Nanobody design against the bacterial ribonuclease VapC

An arginine in a loop of the bacterial ribonuclease VapC is the landmark of this site, offering a positive charge, a long aliphatic stem and a backbone available for hydrogen bonding. Around it lie phenylalanines, leucines, prolines and several charged residues. The binder is a 120-residue nanobody, and both chains are numbered sequentially rather than by an antibody scheme. Every structure and every effect on binding described here comes from computation, not experiment.

Target sequence: MITAVDSSVLLDVFLPDPDHGPASAAALRRCLAEGSLIACDVVWAEVAPRFPSEDLVRRAMGELGVAFVAQDEETALLAGSAWRAYRRAGGRRERLVPGFLVGAHARLRADRLLTRDRGFYRRWFRGLRLVEPTP

Starting nanobody: QVKLQQSGGGLVQPGGSLRLSCAASESIRLYFAVGWYRQAPGNQRELVATILAVGIIIYADSVKGRFTISRDNAKNTVYLQMNNLEPGDTAVYYCNLEYSNRGGEQKDYWGQGTQVTVSS

The predicted pose of the binder on its target:
Amino acid sequence: MITAVDSSVLLDVFLPDPDHGPASAAALRRCLAEGSLIACDVVWAEVAPRFPSEDLVRRAMGELGVAFVAQDEETALLAGSAWRAYRRAGGRRERLVPGFLVGAHARLRADRLLTRDRGFYRRWFRGLRLVEPTP
Amino acid sequence: QVKLQQSGGGLVQPGGSLRLSCAASESIRLYFAVGWYRQAPGNQRELVATILAVGIIIYADSVKGRFTISRDNAKNTVYLQMNNLEPGDTAVYYCNLEYSNRGGEQKDYWGQGTQVTVSS
Repeated sequence: MITAVDSSVLLDVFLPDPDHGPASAAALRRCLAEGSLIACDVVWAEVAPRFPSEDLVRRAMGELGVAFVAQDEETALLAGSAWRAYRRAGGRRERLVPGFLVGAHARLRADRLLTRDRGFYRRWFRGLRLVEPTP
Repeated sequence: QVKLQQSGGGLVQPGGSLRLSCAASESIRLYFAVGWYRQAPGNQRELVATILAVGIIIYADSVKGRFTISRDNAKNTVYLQMNNLEPGDTAVYYCNLEYSNRGGEQKDYWGQGTQVTVSS
């Protein structure tokens, strides 16, 4: 089973988040034990600046078992389609929100997405299976 | 502002061992990383070992198998056990706490430095 993971869950364990860190760490371990973990280029770009070097972010992601899996044309176009639906529903963002790229990538390249933002992904990515960190 | 107090350095023969300690004035469990760096004369400060908040431990290749980093959160202390020391390990060793938050702010806190000298 391939699990995509978003930045919020990764930052919970890296910063750390005192409230969410333990649950997110346990969820990452569980999802990895059930298969593999992936994260798209947007997620890597959001996490990487917290590390003092590129070598350290590579080592840390490798220790968690998170593989880099890039966006492609299909995932980019699905993200654009989801954003169009958001704008037509009254969304006021002037630029594409990174969550659309993350959701589209998970929808097409993974079996599920590990996230704490269930509401956003459920609304804009029907058919995407979601997993949340639980206490 | 957190204060870091180092101890445990000194002079040792090749093949010997030392244990460095770094006591923090506040809890270290909420820091992004706690670790050790070293600086030899004429060189840049380099990473030796670090523990990330998630518990992942990373070592510089030059010290793998010889050095062990650990922490005691109850005592707010991080340790570096150095075994099988070589002359190339001679340096000033600094402990470091790295803070990071969701807003992207990052700050480093450094200990005063501890000299380690490996010579016959």

Each variant is made from the working design, the best so far, and compared with it. Mutations carry forward only where stated.

The first variant is R102S, in CDR3. The binder's R102 forms salt bridges with target D12 and D17, rests against L15 and hydrogen-bonds to the backbone of S8, though it lies near the like charge of R116. Its own backbone bonds to target R50. The R102S change is predicted to hurt binding. Serine keeps only the bond to R50, and is probably too short to reach the aspartates or cover the leucine.

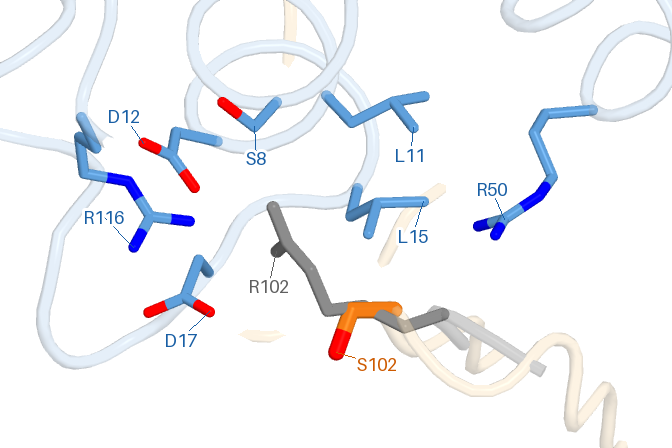
R102S, with the old side chain in gray, the new one in orange and target residues including D12, L15, D17 and R50 in blue. These views use one predicted model apiece and draw its polar contacts as dashes; the text follows the consensus of the predictions, so the two can differ.

I56Q/N101R alters CDR2 and CDR3 together. The binder's I56 lies against target E63 and L64, while its N101 only grazes target L15 and R50. In the model, this pair strongly disfavors binding to the target. No reliable pose emerges. A polar glutamine may suit the helix surface less well than isoleucine, but either mutation could be responsible.

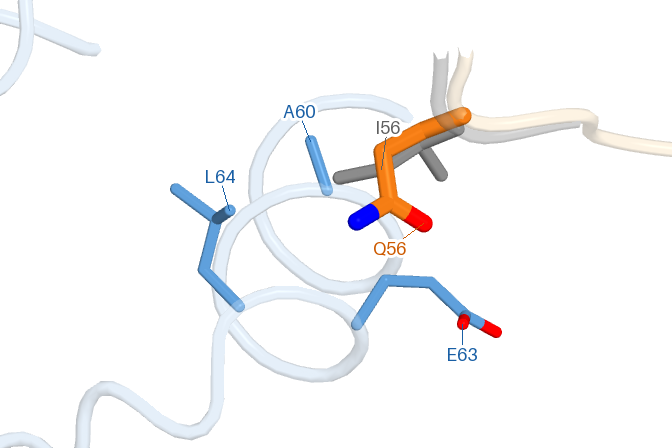
I56Q beside target A60, E63 and L64, with the variant laid onto the earlier design's pose.

R102G removes the side chain that reaches target S8, D12, L15 and D17. It appears highly detrimental to predicted binding. Glycine merely brushes target L15 and R50, without even the backbone hydrogen bond that serine retains. Added flexibility in CDR3 may compound the loss of the side chain.

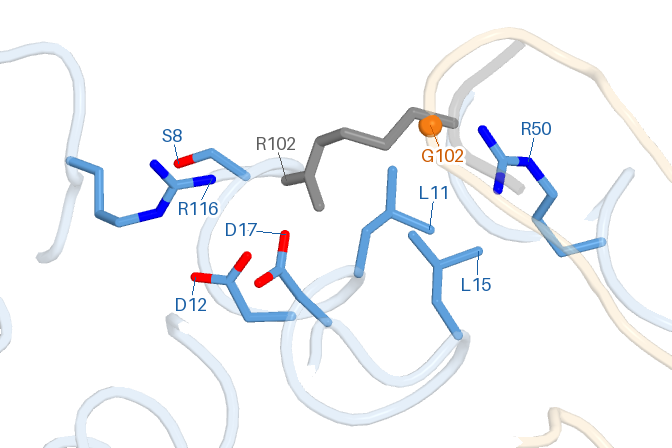
R102G among target S8, D12, L15, D17 and R50.

Y59F removes the hydroxyl from a CDR2 tyrosine whose backbone hydrogen-bonds to target R59. The change is computed to be neutral for binding. Phenylalanine makes the same bond, as one would expect of a contact that uses only the binder's main chain.

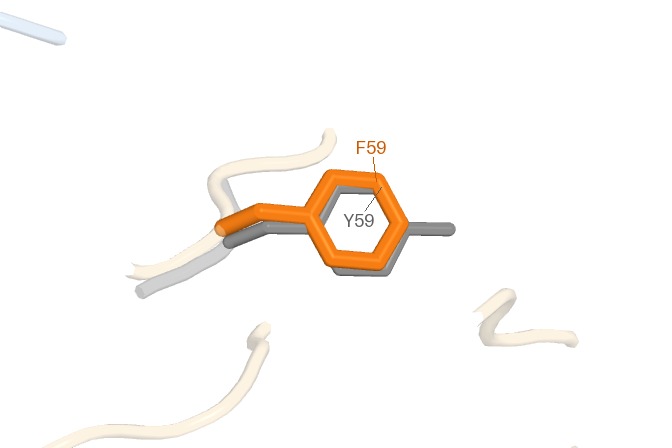
Y59F, with no target residue close enough to be drawn.

F32N/S100M spans CDR1 and CDR3. The binder's F32 sits among target F14, L15, R50 and F51 and shares a backbone hydrogen bond with L15; its S100 makes only glancing contact with target L15 and R50. Together the mutations are predicted to disfavor binding heavily, and the nanobody cannot be placed with confidence. Putting a small amide into a hydrophobic cluster is a plausible cause, although its effect cannot be separated from that of S100M.

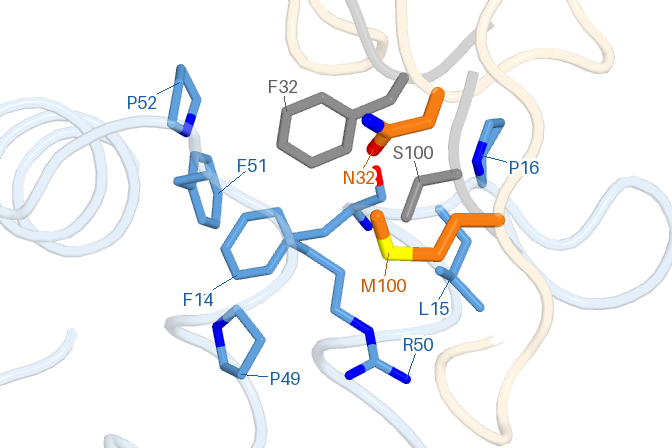
F32N/S100M with target F14, L15, R50 and F51.

F32W puts a larger ring where phenylalanine meets that same cluster. It appears inconsequential for modelled binding. Tryptophan keeps target F14, F51 and the backbone bond, but no longer packs against L15 or R50. Elsewhere, binder V54, I58 and Q106 lose contacts with target V13, R59 and R50 respectively. The contacts do not explain why these losses cost so little, though an aromatic ring may be the main requirement.

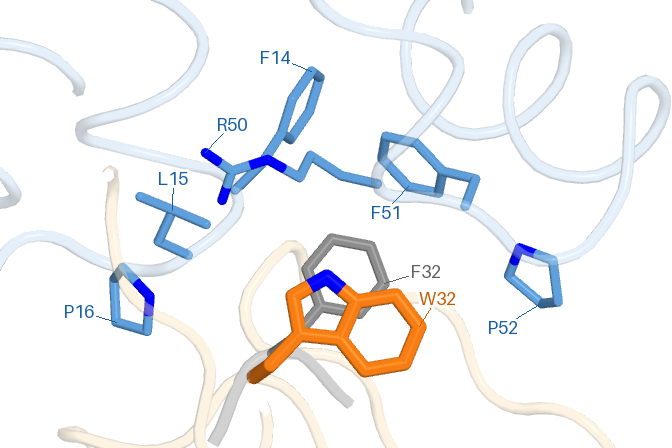
F32W with target F14, L15, R50 and F51.

S100Y enlarges the CDR3 serine that skims target L15 and R50. The change is expected to hurt binding. Tyrosine now presses against both residues, and binder L52 gains target F51. However, binder F32 loses target F14, binder I58 loses target R59, and binder Q106 loses its bond to the R50 backbone. The ring may win its local contacts by displacing the rest of the interface.

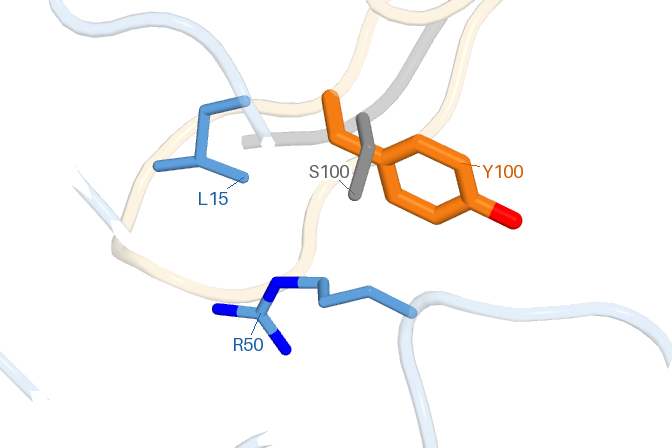
S100Y beside target L15 and R50.

L52D/S100G changes two lightly engaged binder residues: L52 in CDR2, near target F51 and A60, and S100, near target L15 and R50. The combination strongly disfavors binding in the prediction and yields no dependable pose. A carboxylate beside nonpolar surface could be costly, as could a looser CDR3, but this variant cannot distinguish the two.

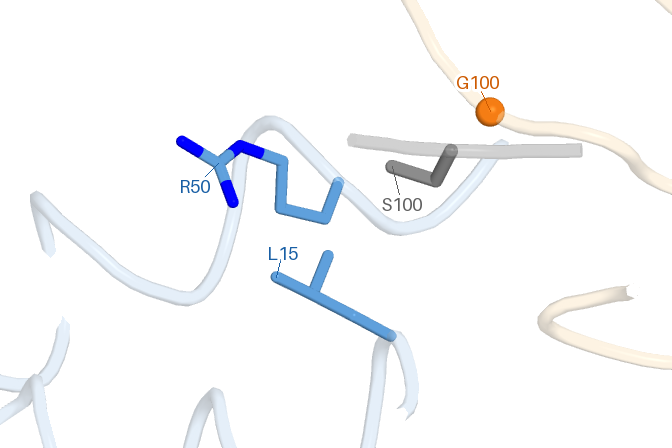
S100G near target L15 and R50, with the variant laid onto the earlier design's pose.

I56Y/N101F introduces rings where the isoleucine meets target E63 and L64 and where the asparagine grazes target L15 and R50. The pair appears very detrimental to computed binding. The resulting pose is too uncertain to read contacts from. Excess bulk at one or both positions is a possible explanation.

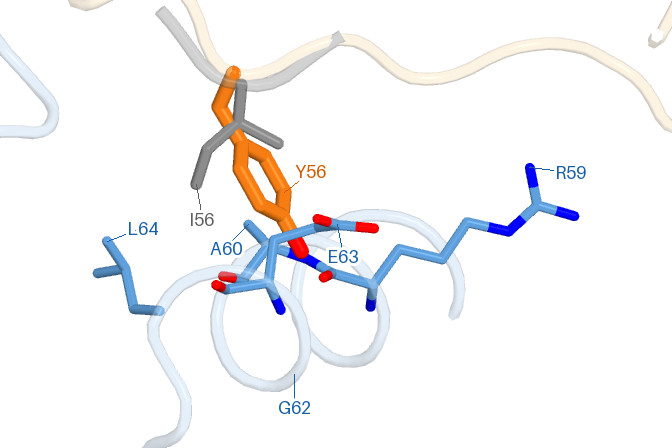
I56Y near target R59, A60, E63 and L64, superimposed on the earlier design's pose.

L30V shortens a CDR1 residue that leans on target P18. The change is predicted to be neutral for binding. Valine gives up that proline and has only faint contact with target L15 and P16, which suggests that the P18 contact contributes little.

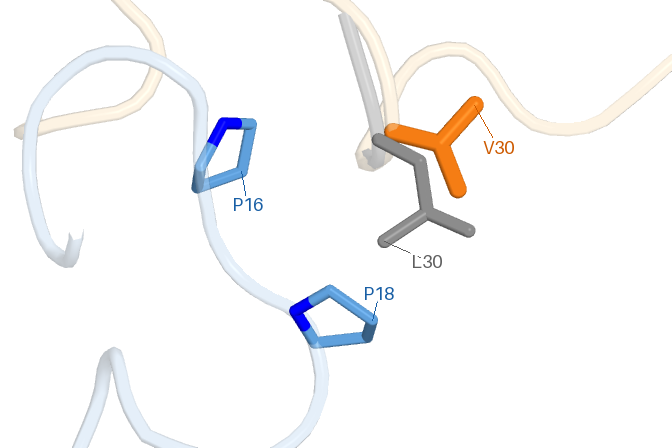
L30V beside target P16 and P18.

A53P/I58L makes two mutations in CDR2, where A53 touches target P16 and I58 touches target L56 and R59. In the model, the pair favors binding to the target, and it becomes the working design. The new proline sits against target F14 and F51, and the new leucine retains target L56. Binder L52 also gains target L56, while binder V54 trades target V13 for A60 and E63. Binder F32 stops packing against target F14 and L15. Proline may stiffen the loop while presenting a nonpolar ring to the phenylalanines, but neither mutation can be credited alone.

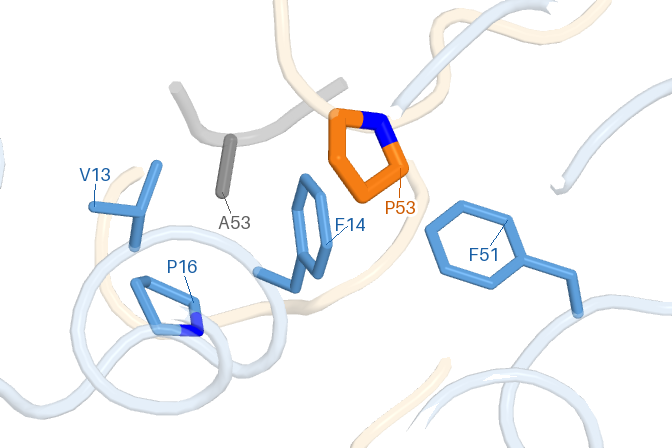
A53P with target V13, F14, P16 and F51.

L52R/L58S replaces both binder leucines that now rest on target L56. The change is predicted to hurt binding severely, and no convincing pose is found. A charged residue and a small polar one probably cover the target leucine poorly, though their separate costs are unknown.

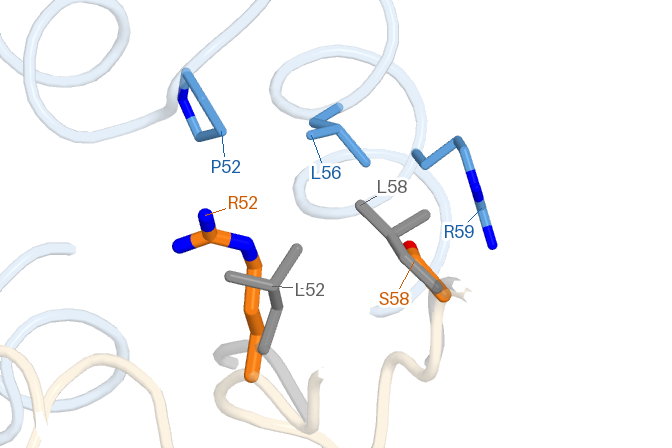
L52R/L58S near target P52, L56 and R59, laid onto the earlier design's pose.

R102Y exchanges the arginine that pairs with target D12 and D17 and lies against L15. It has a neutral influence on predicted binding, so the working design keeps arginine. Tyrosine hydrogen-bonds to both aspartates, contacts target L11, L15 and D17, and preserves the backbone bond to R50. Binder F32 regains target F14, L15 and R50, while binder L58 loses target L56. Set beside serine and glycine, this suggests that reach, packing and hydrogen bonding can stand in for positive charge.

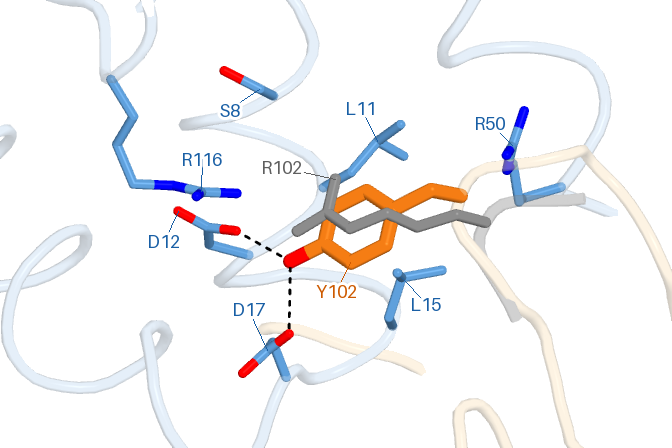
R102Y among target L11, D12, L15, D17 and R50.

F32M puts a flexible chain in place of the ring, which in the working design touches target F51 while its backbone bonds to L15. The mutation appears detrimental to modelled binding. Methionine keeps both contacts and adds packing against target L15 and R50, and binder I56, E98 and S100 also gain contacts. Against that, binder P53 loses target F51, and binder V54 loses target F14 and A60. The contacts alone do not settle the cause, but a flat ring may organize this cluster better, consistent with the tolerance for tryptophan.

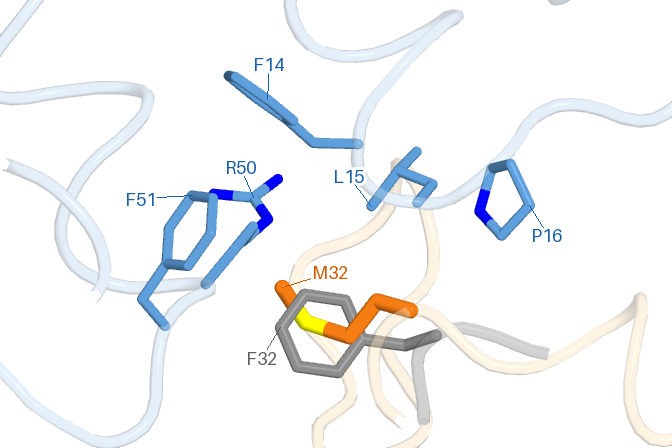
F32M with target F14, L15, R50 and F51.

F32E/L58G makes the residue against target F51 acidic and removes a side chain lying on target L56. The change is computed to hurt binding greatly, leaving no trustworthy pose. Burying a charge and uncovering the target leucine are both plausible penalties.

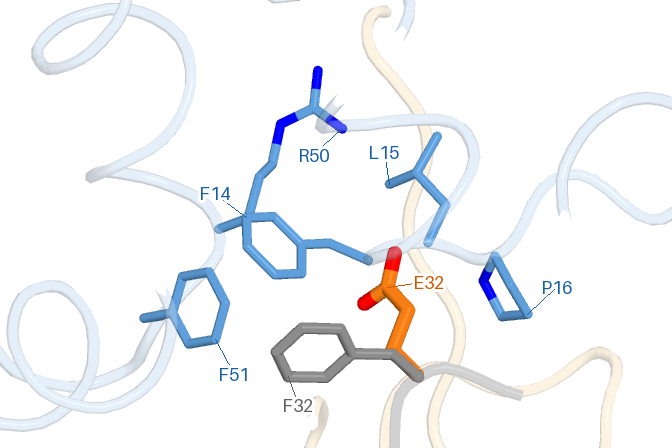
F32E near target F14, L15, R50 and F51, laid onto the earlier design's pose.

I56L/G104L changes the CDR2 isoleucine, now against target R59 and A60, and a CDR3 glycine that just reaches target R50. These mutations are predicted to disfavor binding sharply, and the placement of the nanobody becomes uncertain. CDR2 may need the shape of isoleucine, or CDR3 may need the small size and backbone freedom of glycine.

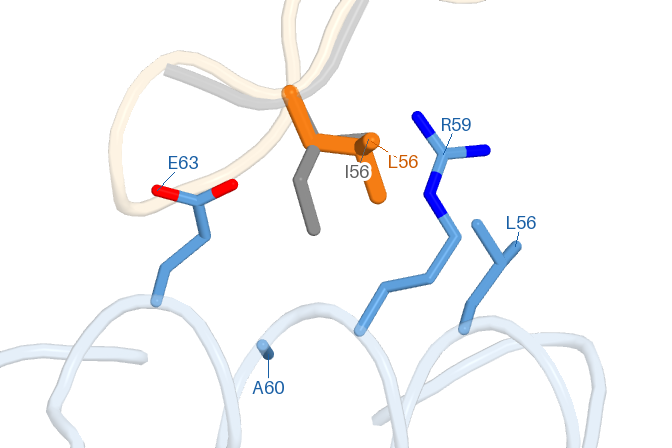
I56L near target L56, R59, A60 and E63, superimposed on the earlier design's pose.

I56F/N101R replaces the same isoleucine along with binder N101, whose backbone now hydrogen-bonds to target R50. The pair appears highly detrimental to predicted binding, again without a reliable pose. The ring could crowd the target helix, and the new arginine could be repelled by R50. Neither mutation is tested alone, so the blame remains open.

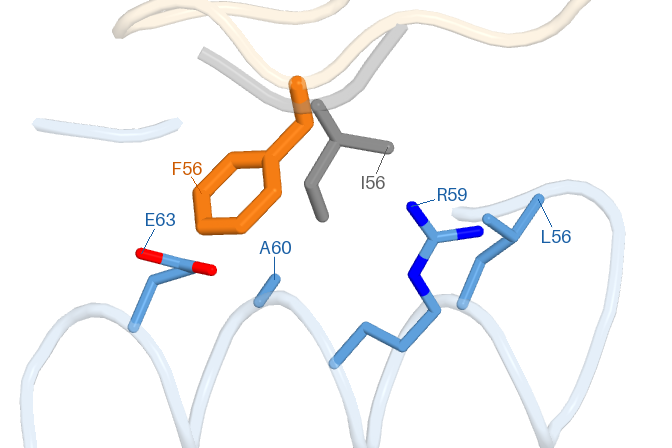
I56F near target L56, R59, A60 and E63, laid onto the earlier design's pose.

E98Y replaces a CDR3 glutamate that has no consistent contact with the target. The change is predicted to help binding and joins the working design. Tyrosine lies against target R50, F51 and P52 and hydrogen-bonds to the R50 backbone. Binder F32 recovers target F14, L15 and R50, while binder L52, P53 and V54 lose target L56, F51 and F14 respectively. The likely gain is that a previously idle position now matches both the nonpolar surface and the polar backbone of the target loop.

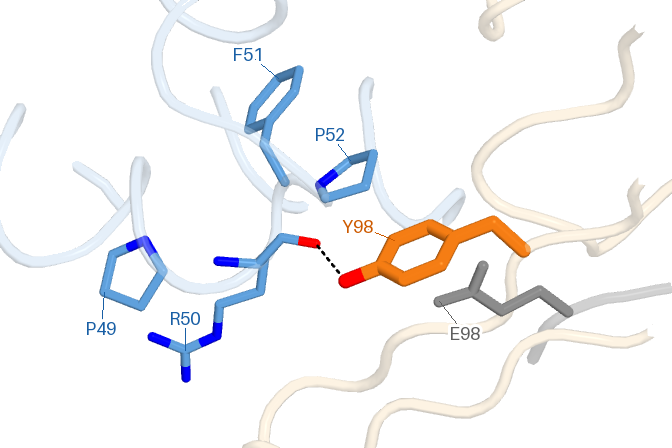
E98Y with target P49, R50, F51 and P52.

The best design overall is A53P/I58L/E98Y. Its predicted binding is far better than that of the starting nanobody, and its interface is modelled with confidence.

Final nanobody: QVKLQQSGGGLVQPGGSLRLSCAASESIRLYFAVGWYRQAPGNQRELVATILPVGIILYADSVKGRFTISRDNAKNTVYLQMNNLEPGDTAVYYCNLYYSNRGGEQKDYWGQGTQVTVSS

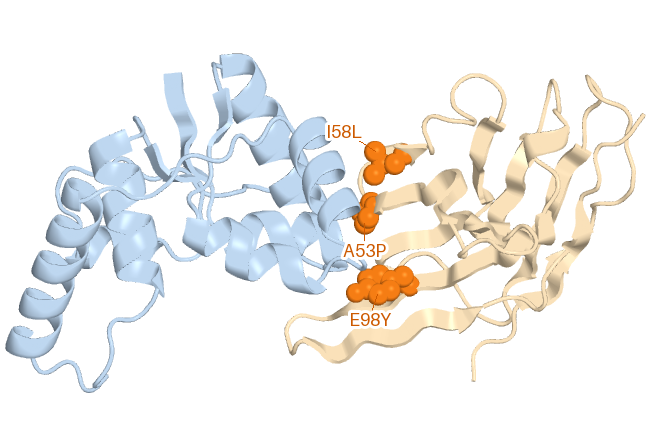
The final complex, with the target in pale blue, the binder in pale orange and the side chains that differ from the start as orange spheres.

The predictions favor a binder that places aromatic rings around target R50 and F51. Binder F32 covers these along with target F14 and L15; tryptophan serves about as well there, and methionine less well. Tyrosine at binder position 98 extends the coverage to target P52. The target loop also takes hydrogen bonds to its backbone, at R50 from binder Y98 and S100 and at P49 from binder Q106. Binder position 102 needs a side chain long enough to cover target L15 and bond to D12 and D17, which arginine and tyrosine both do.

In CDR2, the predictions favor nonpolar side chains. Binder P53 and L58, supported only as a pair, finish against target F14 and P16 and against target R59 respectively. Binder V54 meets target V13 and A25, and binder I56 meets target E63 and L64. Binder positions 30 and 59 tolerate the conservative mutations tried, without gain.

The predictions argue against serine or glycine at binder position 102, loss of the ring at 32, and tyrosine at 100. On the less specific evidence of paired mutations, they also discourage polar or charged residues at 32 and 52, serine or glycine at 58, and the replacements tried for I56, N101 and G104.